The starting design is a nanobody whose three binding loops lie across the strands of an ankyrin repeat domain-containing protein and reach the loops and helix nearby. Nothing here has been tested at the bench: the structures and all effects on binding are computed predictions.

Target: MSDVSSALGVRLYPDLVERGGLAPALVETAARHQLDLGQVTAPEQGRARFTGAELSSDRGVVCVGLGSQARYFMIDLRVSGEVQARGDATDLLQVAQVADAWRAGTTLAELTAQFRFMEEMKRHPVAQAS

Starting nanobody: EVQLVESGGGLVQPGGSLTLSCAASGFYFFFYNMAWYRQAPGKKRELVAGITDAGSTKYMDSVKGRFTISRDNAKNSVYLQMNSLRAEDTAVYYCAAGLRTPRGSLGEPEYWGQGTLVTVSS

Here is the predicted structure of the unmutated complex.
């Protein structure tokens, strides 16, 4: 097991170090604000145990990660493994709000309008890209 | 612990083909740009091809049209298909991983594999 403080970057994420990682911090934040993240898990090995989170629902998975040189939270909205939208949030509440709205059925267009740090990904048509 | 494990190197004749593979573990593959670098004896390590977490690709000029980088997020793997190989492609090839950047560039690698040797010789 790697040093938890080293994995999280104590200077950038002291709050996450205190809470034991990104996933438990998100659970606490969501509970405090009465938001529903769906099923929250962390990767099982390496520094990803503390720096990553997966928020699963019947709509897919919201994957969350940490910036390494500055404090920000990377968000991917995935359906069947394909990224539908992505963005970089500045705090955990924003992450929890995106996940809650997505789980509640917000369309991609509505989501990116409401959360302007989120950008809808262009689909890769079979005829154009591979 | 982060690991990048390359395979697929070997000896091949000029004009031949090889596929390099890199299996990644210990980090959230989805958020990482992946790249292949190479280093010939006595030369500096150079970027051969890169692929962002979103799938955008970049190639050095001398390999465009001959090499193809791809990734399989379900298998946490990245590949380099090398066709029309030339003697100057002889090098140790390294898999590299770096966290995605807000601007979508490849950025600086954080993790490196041990390398796999490709020799192109008559």
């Amino acid at each position: 097991m790697s040093d938890v403080s080293s994995a999280l970057g104590v200077r950038l994420y002291p709050d996450l170090v205190e809470r034991g990682g990104l996933a438990p911090a998100l659970v606490e934040t969501a509970a405090r604000h009465q938001l529903d993240l769906g099923q929250v898990t962390a990767p099982e090995q390496g520094r990803a145990r503390f720096t990553g989170a997966e928020l699963s629902s019947d709509r897919g998975v919201v994957c969350v990660g940490l910036g390494s040189q500055a404090r920000y939270f990377m968000i991917d909205l995935r359906v069947s493994g394909e990224v539908q939208a992505r963005g970089d949030a500045t705090d955990l509440l924003q992450v929890a709000q995106v996940a809650d709205a997505w789980r509640a059925g917000t369309t991609l267009a509505e989501l990116t309008a409401q959360f302007r740090f989120m950008e809808e990904m262009k689909r890769h048509p079979v005829a154009q890209a591979s | 612990e982060v690991q990048l494990v390359e395979s697929g190197g070997g000896l091949v004749q000029p004009g031949g083909s090889l596929t390099l593979s890199c299996a990644a573990s210990g980090f959230y593959f989805f958020f990482y740009n992946m790249a292949w670098y190479r280093q010939a004896p006595g030369k500096k390590r150079e970027l051969v091809a890169g692929i962002t977490d979103a799938g955008s690709t970049k190639y050095m000029d001398s390999v465009k049209g001959r090499f193809t980088i791809s990734r399989d997020n379900a298998k946490n793997s990245v590949y380099l298909q090398m066709n029309s190989l030339r003697a100057e492609d002889t090098a140790v090839y390294y898999c590299a991983a770096g966290l995605r950047t807000p601007r979508g560039s490849l950025g600086e690698p954080e993790y490196w594999g041990q390398g796999t040797l490709v020799t192109v010789s008559s």

Residues are numbered sequentially along each chain, not by an antibody scheme. In CDR1, Y28 rests on target P43, G52 and E54 and hydrogen bonds to E54, while F30 and F31 lie on the strands. CDR2 places D53 beside target R86. CDR3 covers the area around target M74 with L99, R100 and P102, and its E110 and Y111 hydrogen bond to target S68 and R47, respectively. Each round mutates the parent, meaning the best design so far.

Round 1 tries Y28R+R100S. Y28 sits at the patch around target E54. R100 lies against target M74 and R86, forms salt bridges with D76 and D88, and hydrogen bonds to the G87 backbone. The pair is predicted to weaken binding sharply. No reliable pose emerges, and although losing the salt bridges is a plausible cause, either mutation could be responsible.

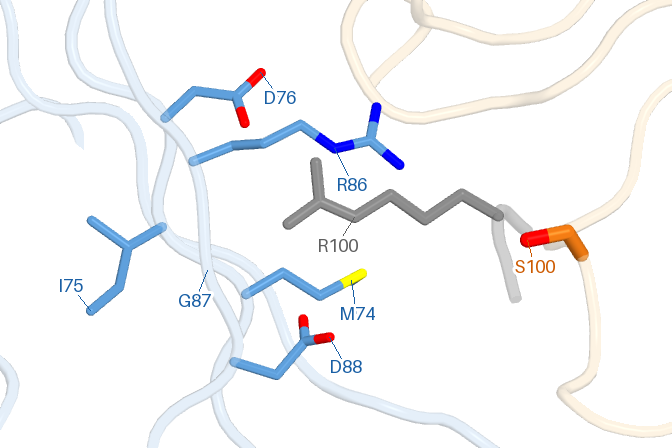
R100S laid onto the parent's pose, with the old side chain gray, the new one orange, and target M74, D76, R86 and D88 blue. Here and below, any dashes link polar atoms that lie close in one sampled model; the description keeps to bonds found in a majority of the models.

Round 2 makes R100I alone, replacing the arginine that bridges target D76 and D88. This is expected to hurt badly, and the binder again cannot be placed with confidence. Isoleucine offers neither a charge nor a side-chain hydrogen bond, which probably leaves those acids without a partner.

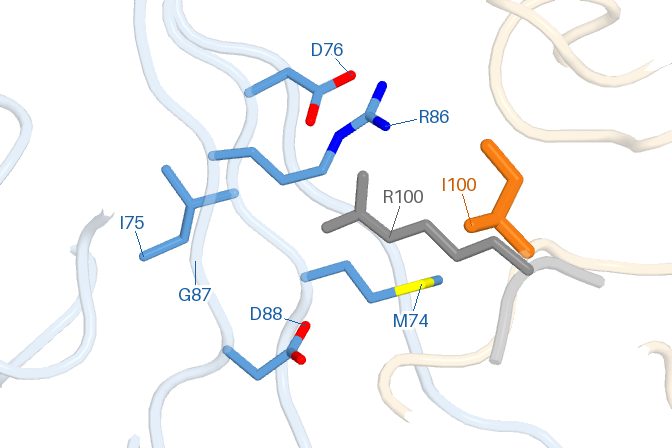
R100I beside target M74, D76, R86 and D88.

In round 3, R100L puts leucine by the same acids and target M74. Binding is predicted to weaken, though less severely than with isoleucine. The pose is too uncertain to explain that difference, but hydrocarbon alone seems a poor substitute for arginine.

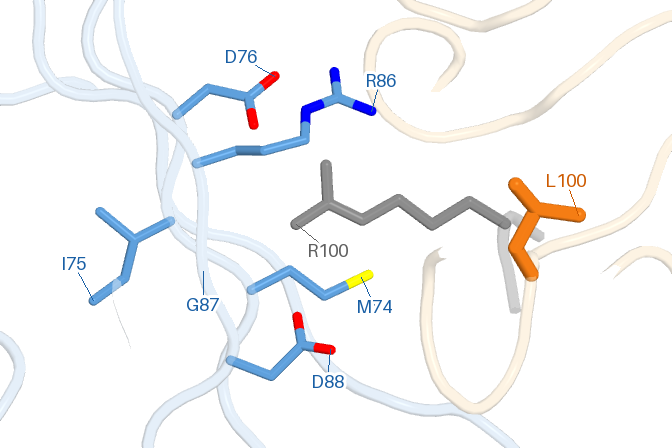
R100L with target M74, D76, G87 and D88.

Round 4 combines D53S+P102R. Binder D53 pairs with target R86 while sitting near the similarly negative D76, and P102 leans on target Y72. Predicted binding is essentially unchanged, so the parent stays. S53 only grazes target R86, R102 keeps the contact with Y72, and binder F30 picks up target D76. Losing an attraction and a repulsion together may roughly cancel.

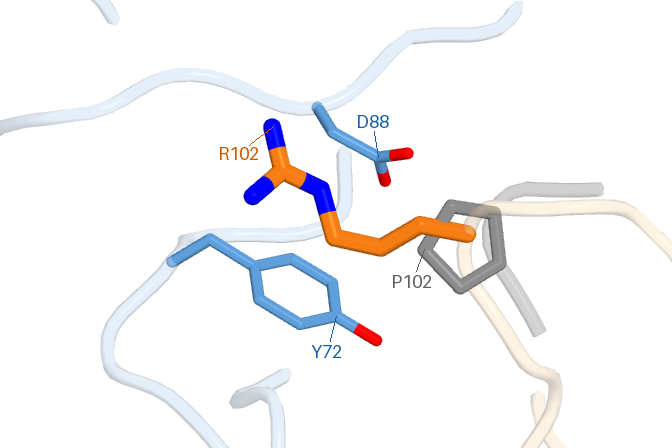
P102R near target Y72 and D88.

Round 5 turns to F31L. The phenylalanine spreads over target C63, V64, G65, M74 and D76. The mutation is expected to hurt a great deal, and it yields no dependable pose. Glycine has no side chain, so target G65 likely leaves a flat opening that a ring covers better than leucine can.

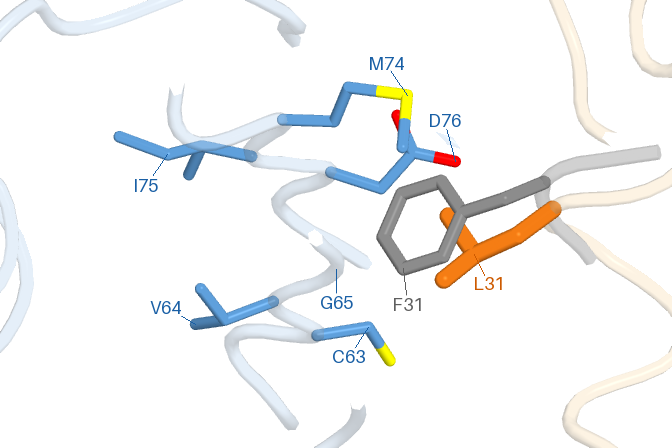
F31L over target C63, V64, G65, M74 and D76.

Round 6 tests F27V+A54L. Both sites make only glancing contact, F27 with target A48 and A54 with target R86 and H124. The pair is predicted to strengthen binding and becomes the parent. V27 remains peripheral, while L54 settles against target V83, R86 and M121. That added hydrophobic packing is a plausible explanation, though neither mutation is tested alone.

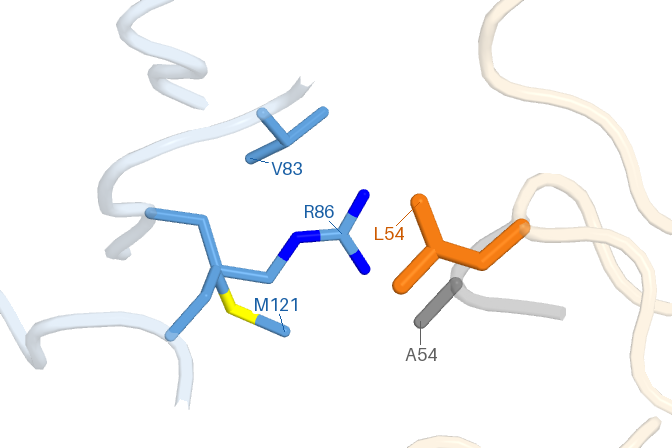
A54L beside target V83, R86 and M121.

Round 7 makes F30I, replacing a ring that rests on target R78. It is expected to help substantially, and it joins V27 and L54 in the parent. I30 keeps target R78 and adds C63, while binder Y28 gains target V64. The compact, branched side chain may let CDR1 fit more closely against the strands.

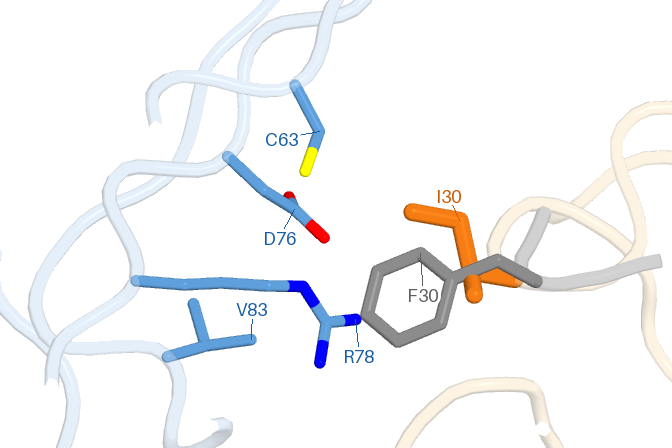
F30I among target C63, D76, R78 and V83.

Round 8 brings I30L+F31Y. I30 touches target C63 and R78, and F31 covers the patch around target G65. Predicted binding falls steeply. L30 loses target C63. Y31 hydrogen bonds to the C63 backbone but gives up target M74 and D76, and binder R100 loses its bond to target G87. The new hydrogen bond apparently cannot repay these losses, though the blame cannot be divided between the mutations.

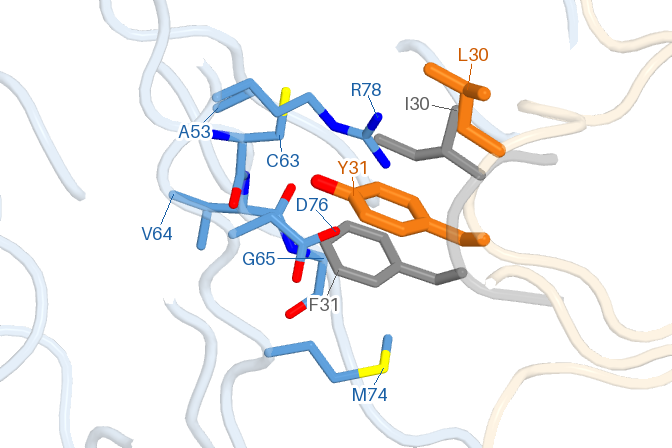
I30L+F31Y with target C63, V64, G65, M74, D76 and R78.

Round 9 is L99Y, at a leucine tucked against target G67, S68 and M74. The change is predicted to weaken binding greatly. Y99 keeps target S68 and M74 and trades G67 for L66. So modest a change in contacts does not explain the loss, although the ring may be too bulky here.

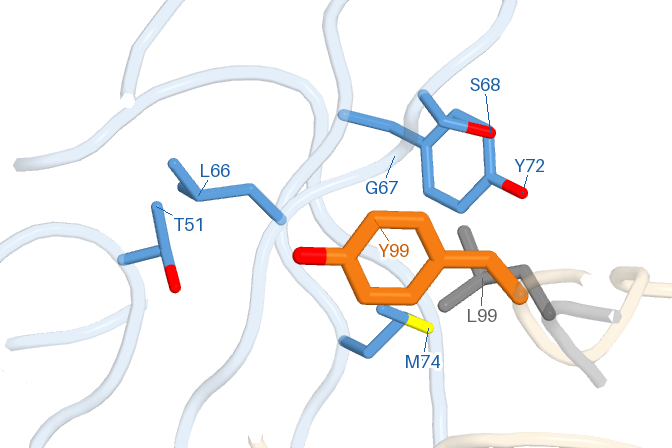
L99Y near target L66, G67, S68 and M74.

Round 10 tries F31I, at the ring that reaches from target C63 across to D76. This is expected to hurt severely. I31 retains only target G65 and M74, and a hydrogen bond gained between binder Y111 and target R47 does not compensate. As with leucine, a smaller aliphatic group seems unable to cover the patch.

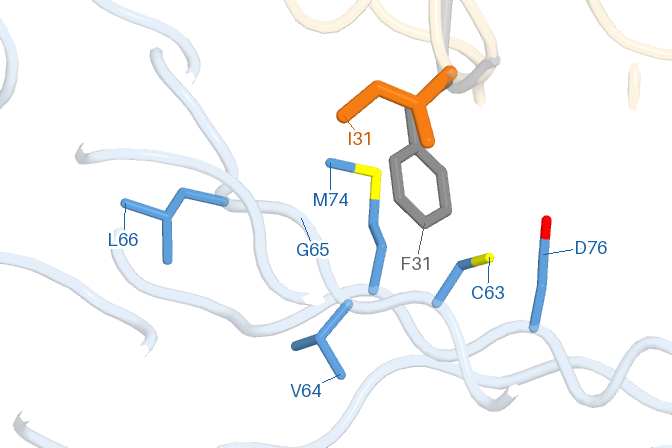
F31I over target C63, V64, G65, M74 and D76.

Round 11 takes D53S by itself, removing the charge near target R86 and D76. It is expected to make little difference and is not kept. The binder shifts, leaving S53 just brushing target R78. Binder Y28 exchanges its contact with target V64 for a hydrogen bond to the backbone of target A53. R100 moves near target R78 and loses its R86 packing and G87 bond. The salt bridge from D53 therefore looks dispensable.

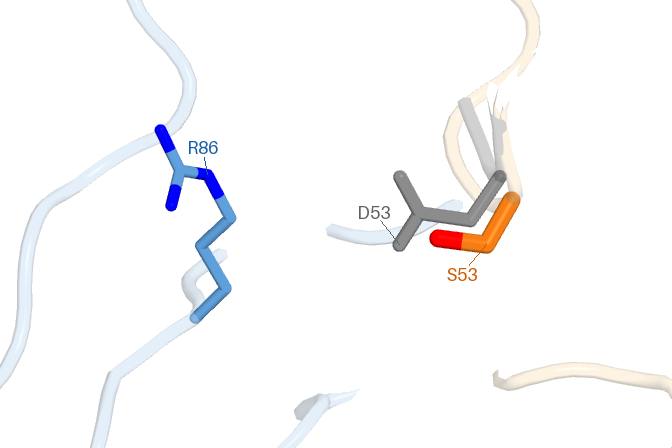
D53S beside target R86.

Round 12 pairs G26Y+R100D. G26 skims target E44, R47 and A48, while R100 bridges target D76 and D88. Binding is predicted to be much weaker. Y26 rests on target R47, but D100 finds no lasting partner. In the shifted pose, binder R103 takes over the salt bridge to target D76, and Y28 loses its packing on target E54. Repulsion between D100 and the target's acids is a likely contributor.

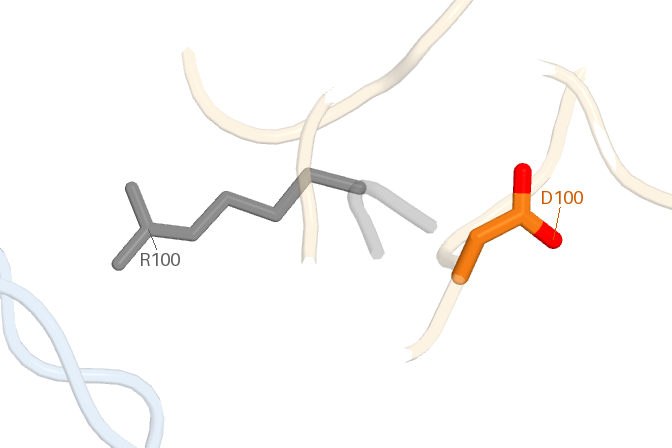
R100D, with the parent laid onto the new pose and no target residue near enough to draw.

Round 13 makes I30N+L54T. In the parent, I30 meets target C63 and R78, and L54 meets target V83 and R86. The combination is expected to hurt considerably. N30 hardly reaches its former partners, and T54 touches target R86 and M121 but not V83. Polar replacements probably sacrifice useful packing at one or both sites.

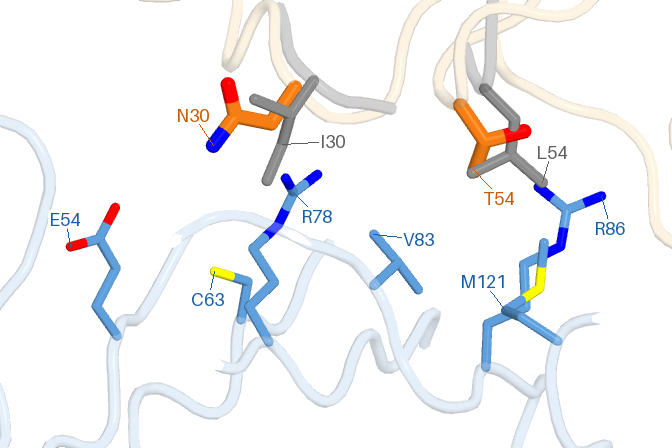
I30N+L54T with target C63, R78, V83, R86 and M121.

Round 14 tests D53I, again at the aspartate near target D76 and R86. It is predicted to weaken binding markedly. I53 makes only faint contact with target D76, R78 and R86, and neighboring binder L54 loses its hold on R86. Since serine drops the salt bridge without penalty, the likelier problem is a bulky, nonpolar group among charged residues.

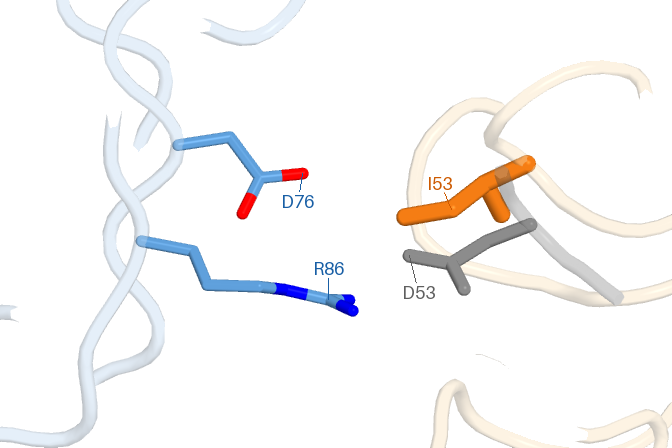
D53I near target D76 and R86.

Round 15 combines R100I+E110T, changing the arginine paired with target D76 and D88 and the glutamate that hydrogen bonds to target S68. A large loss of binding is predicted. I100 keeps only target M74, T110 has no stable contact, and binder D53 is no longer close to target D76. The earlier R100I result suggests that this mutation could be enough, leaving the role of E110T unknown.

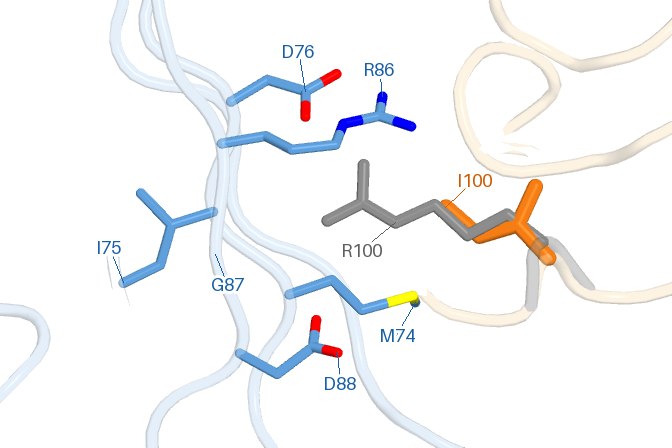
R100I among target M74, D76, R86 and D88.

The best design overall is the one from round 7, F27V+F30I+A54L, which is predicted to bind much more strongly than the start. Its confidently modelled interface also includes a hydrogen bond from binder framework residue N76 to target E44.

Final nanobody: EVQLVESGGGLVQPGGSLTLSCAASGVYFIFYNMAWYRQAPGKKRELVAGITDLGSTKYMDSVKGRFTISRDNAKNSVYLQMNSLRAEDTAVYYCAAGLRTPRGSLGEPEYWGQGTLVTVSS

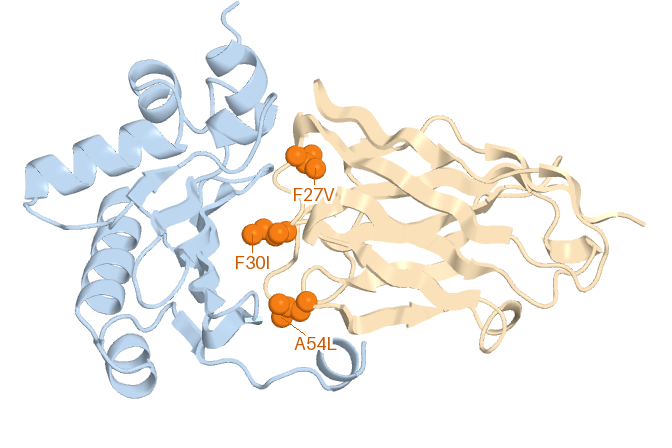
The final complex, with the target pale blue, the binder pale orange, and the side chains of F27V+F30I+A54L as orange spheres.

For this target, the predictions favor closely fitted hydrophobic side chains around a well-placed positive charge. Binder position 100 wants arginine, reaching target D76 and D88, and position 31 wants phenylalanine over target G65. Isoleucine is preferred at 30, against target C63 and R78, and leucine does better than tyrosine at 99. Leucine at 54 appears to suit the surface by target V83, with the caveat that it arrives together with V27. Position 53 accepts aspartate or serine.

The changes to avoid are neutral or acidic replacements at 100, smaller aliphatic residues at 31, a large ring at 99 and nonpolar bulk at 53, along with making 30 and 54 polar together. Even the conservative-looking I30L+F31Y is expected to hurt, so the shape of a side chain seems to matter here as much as its chemical class.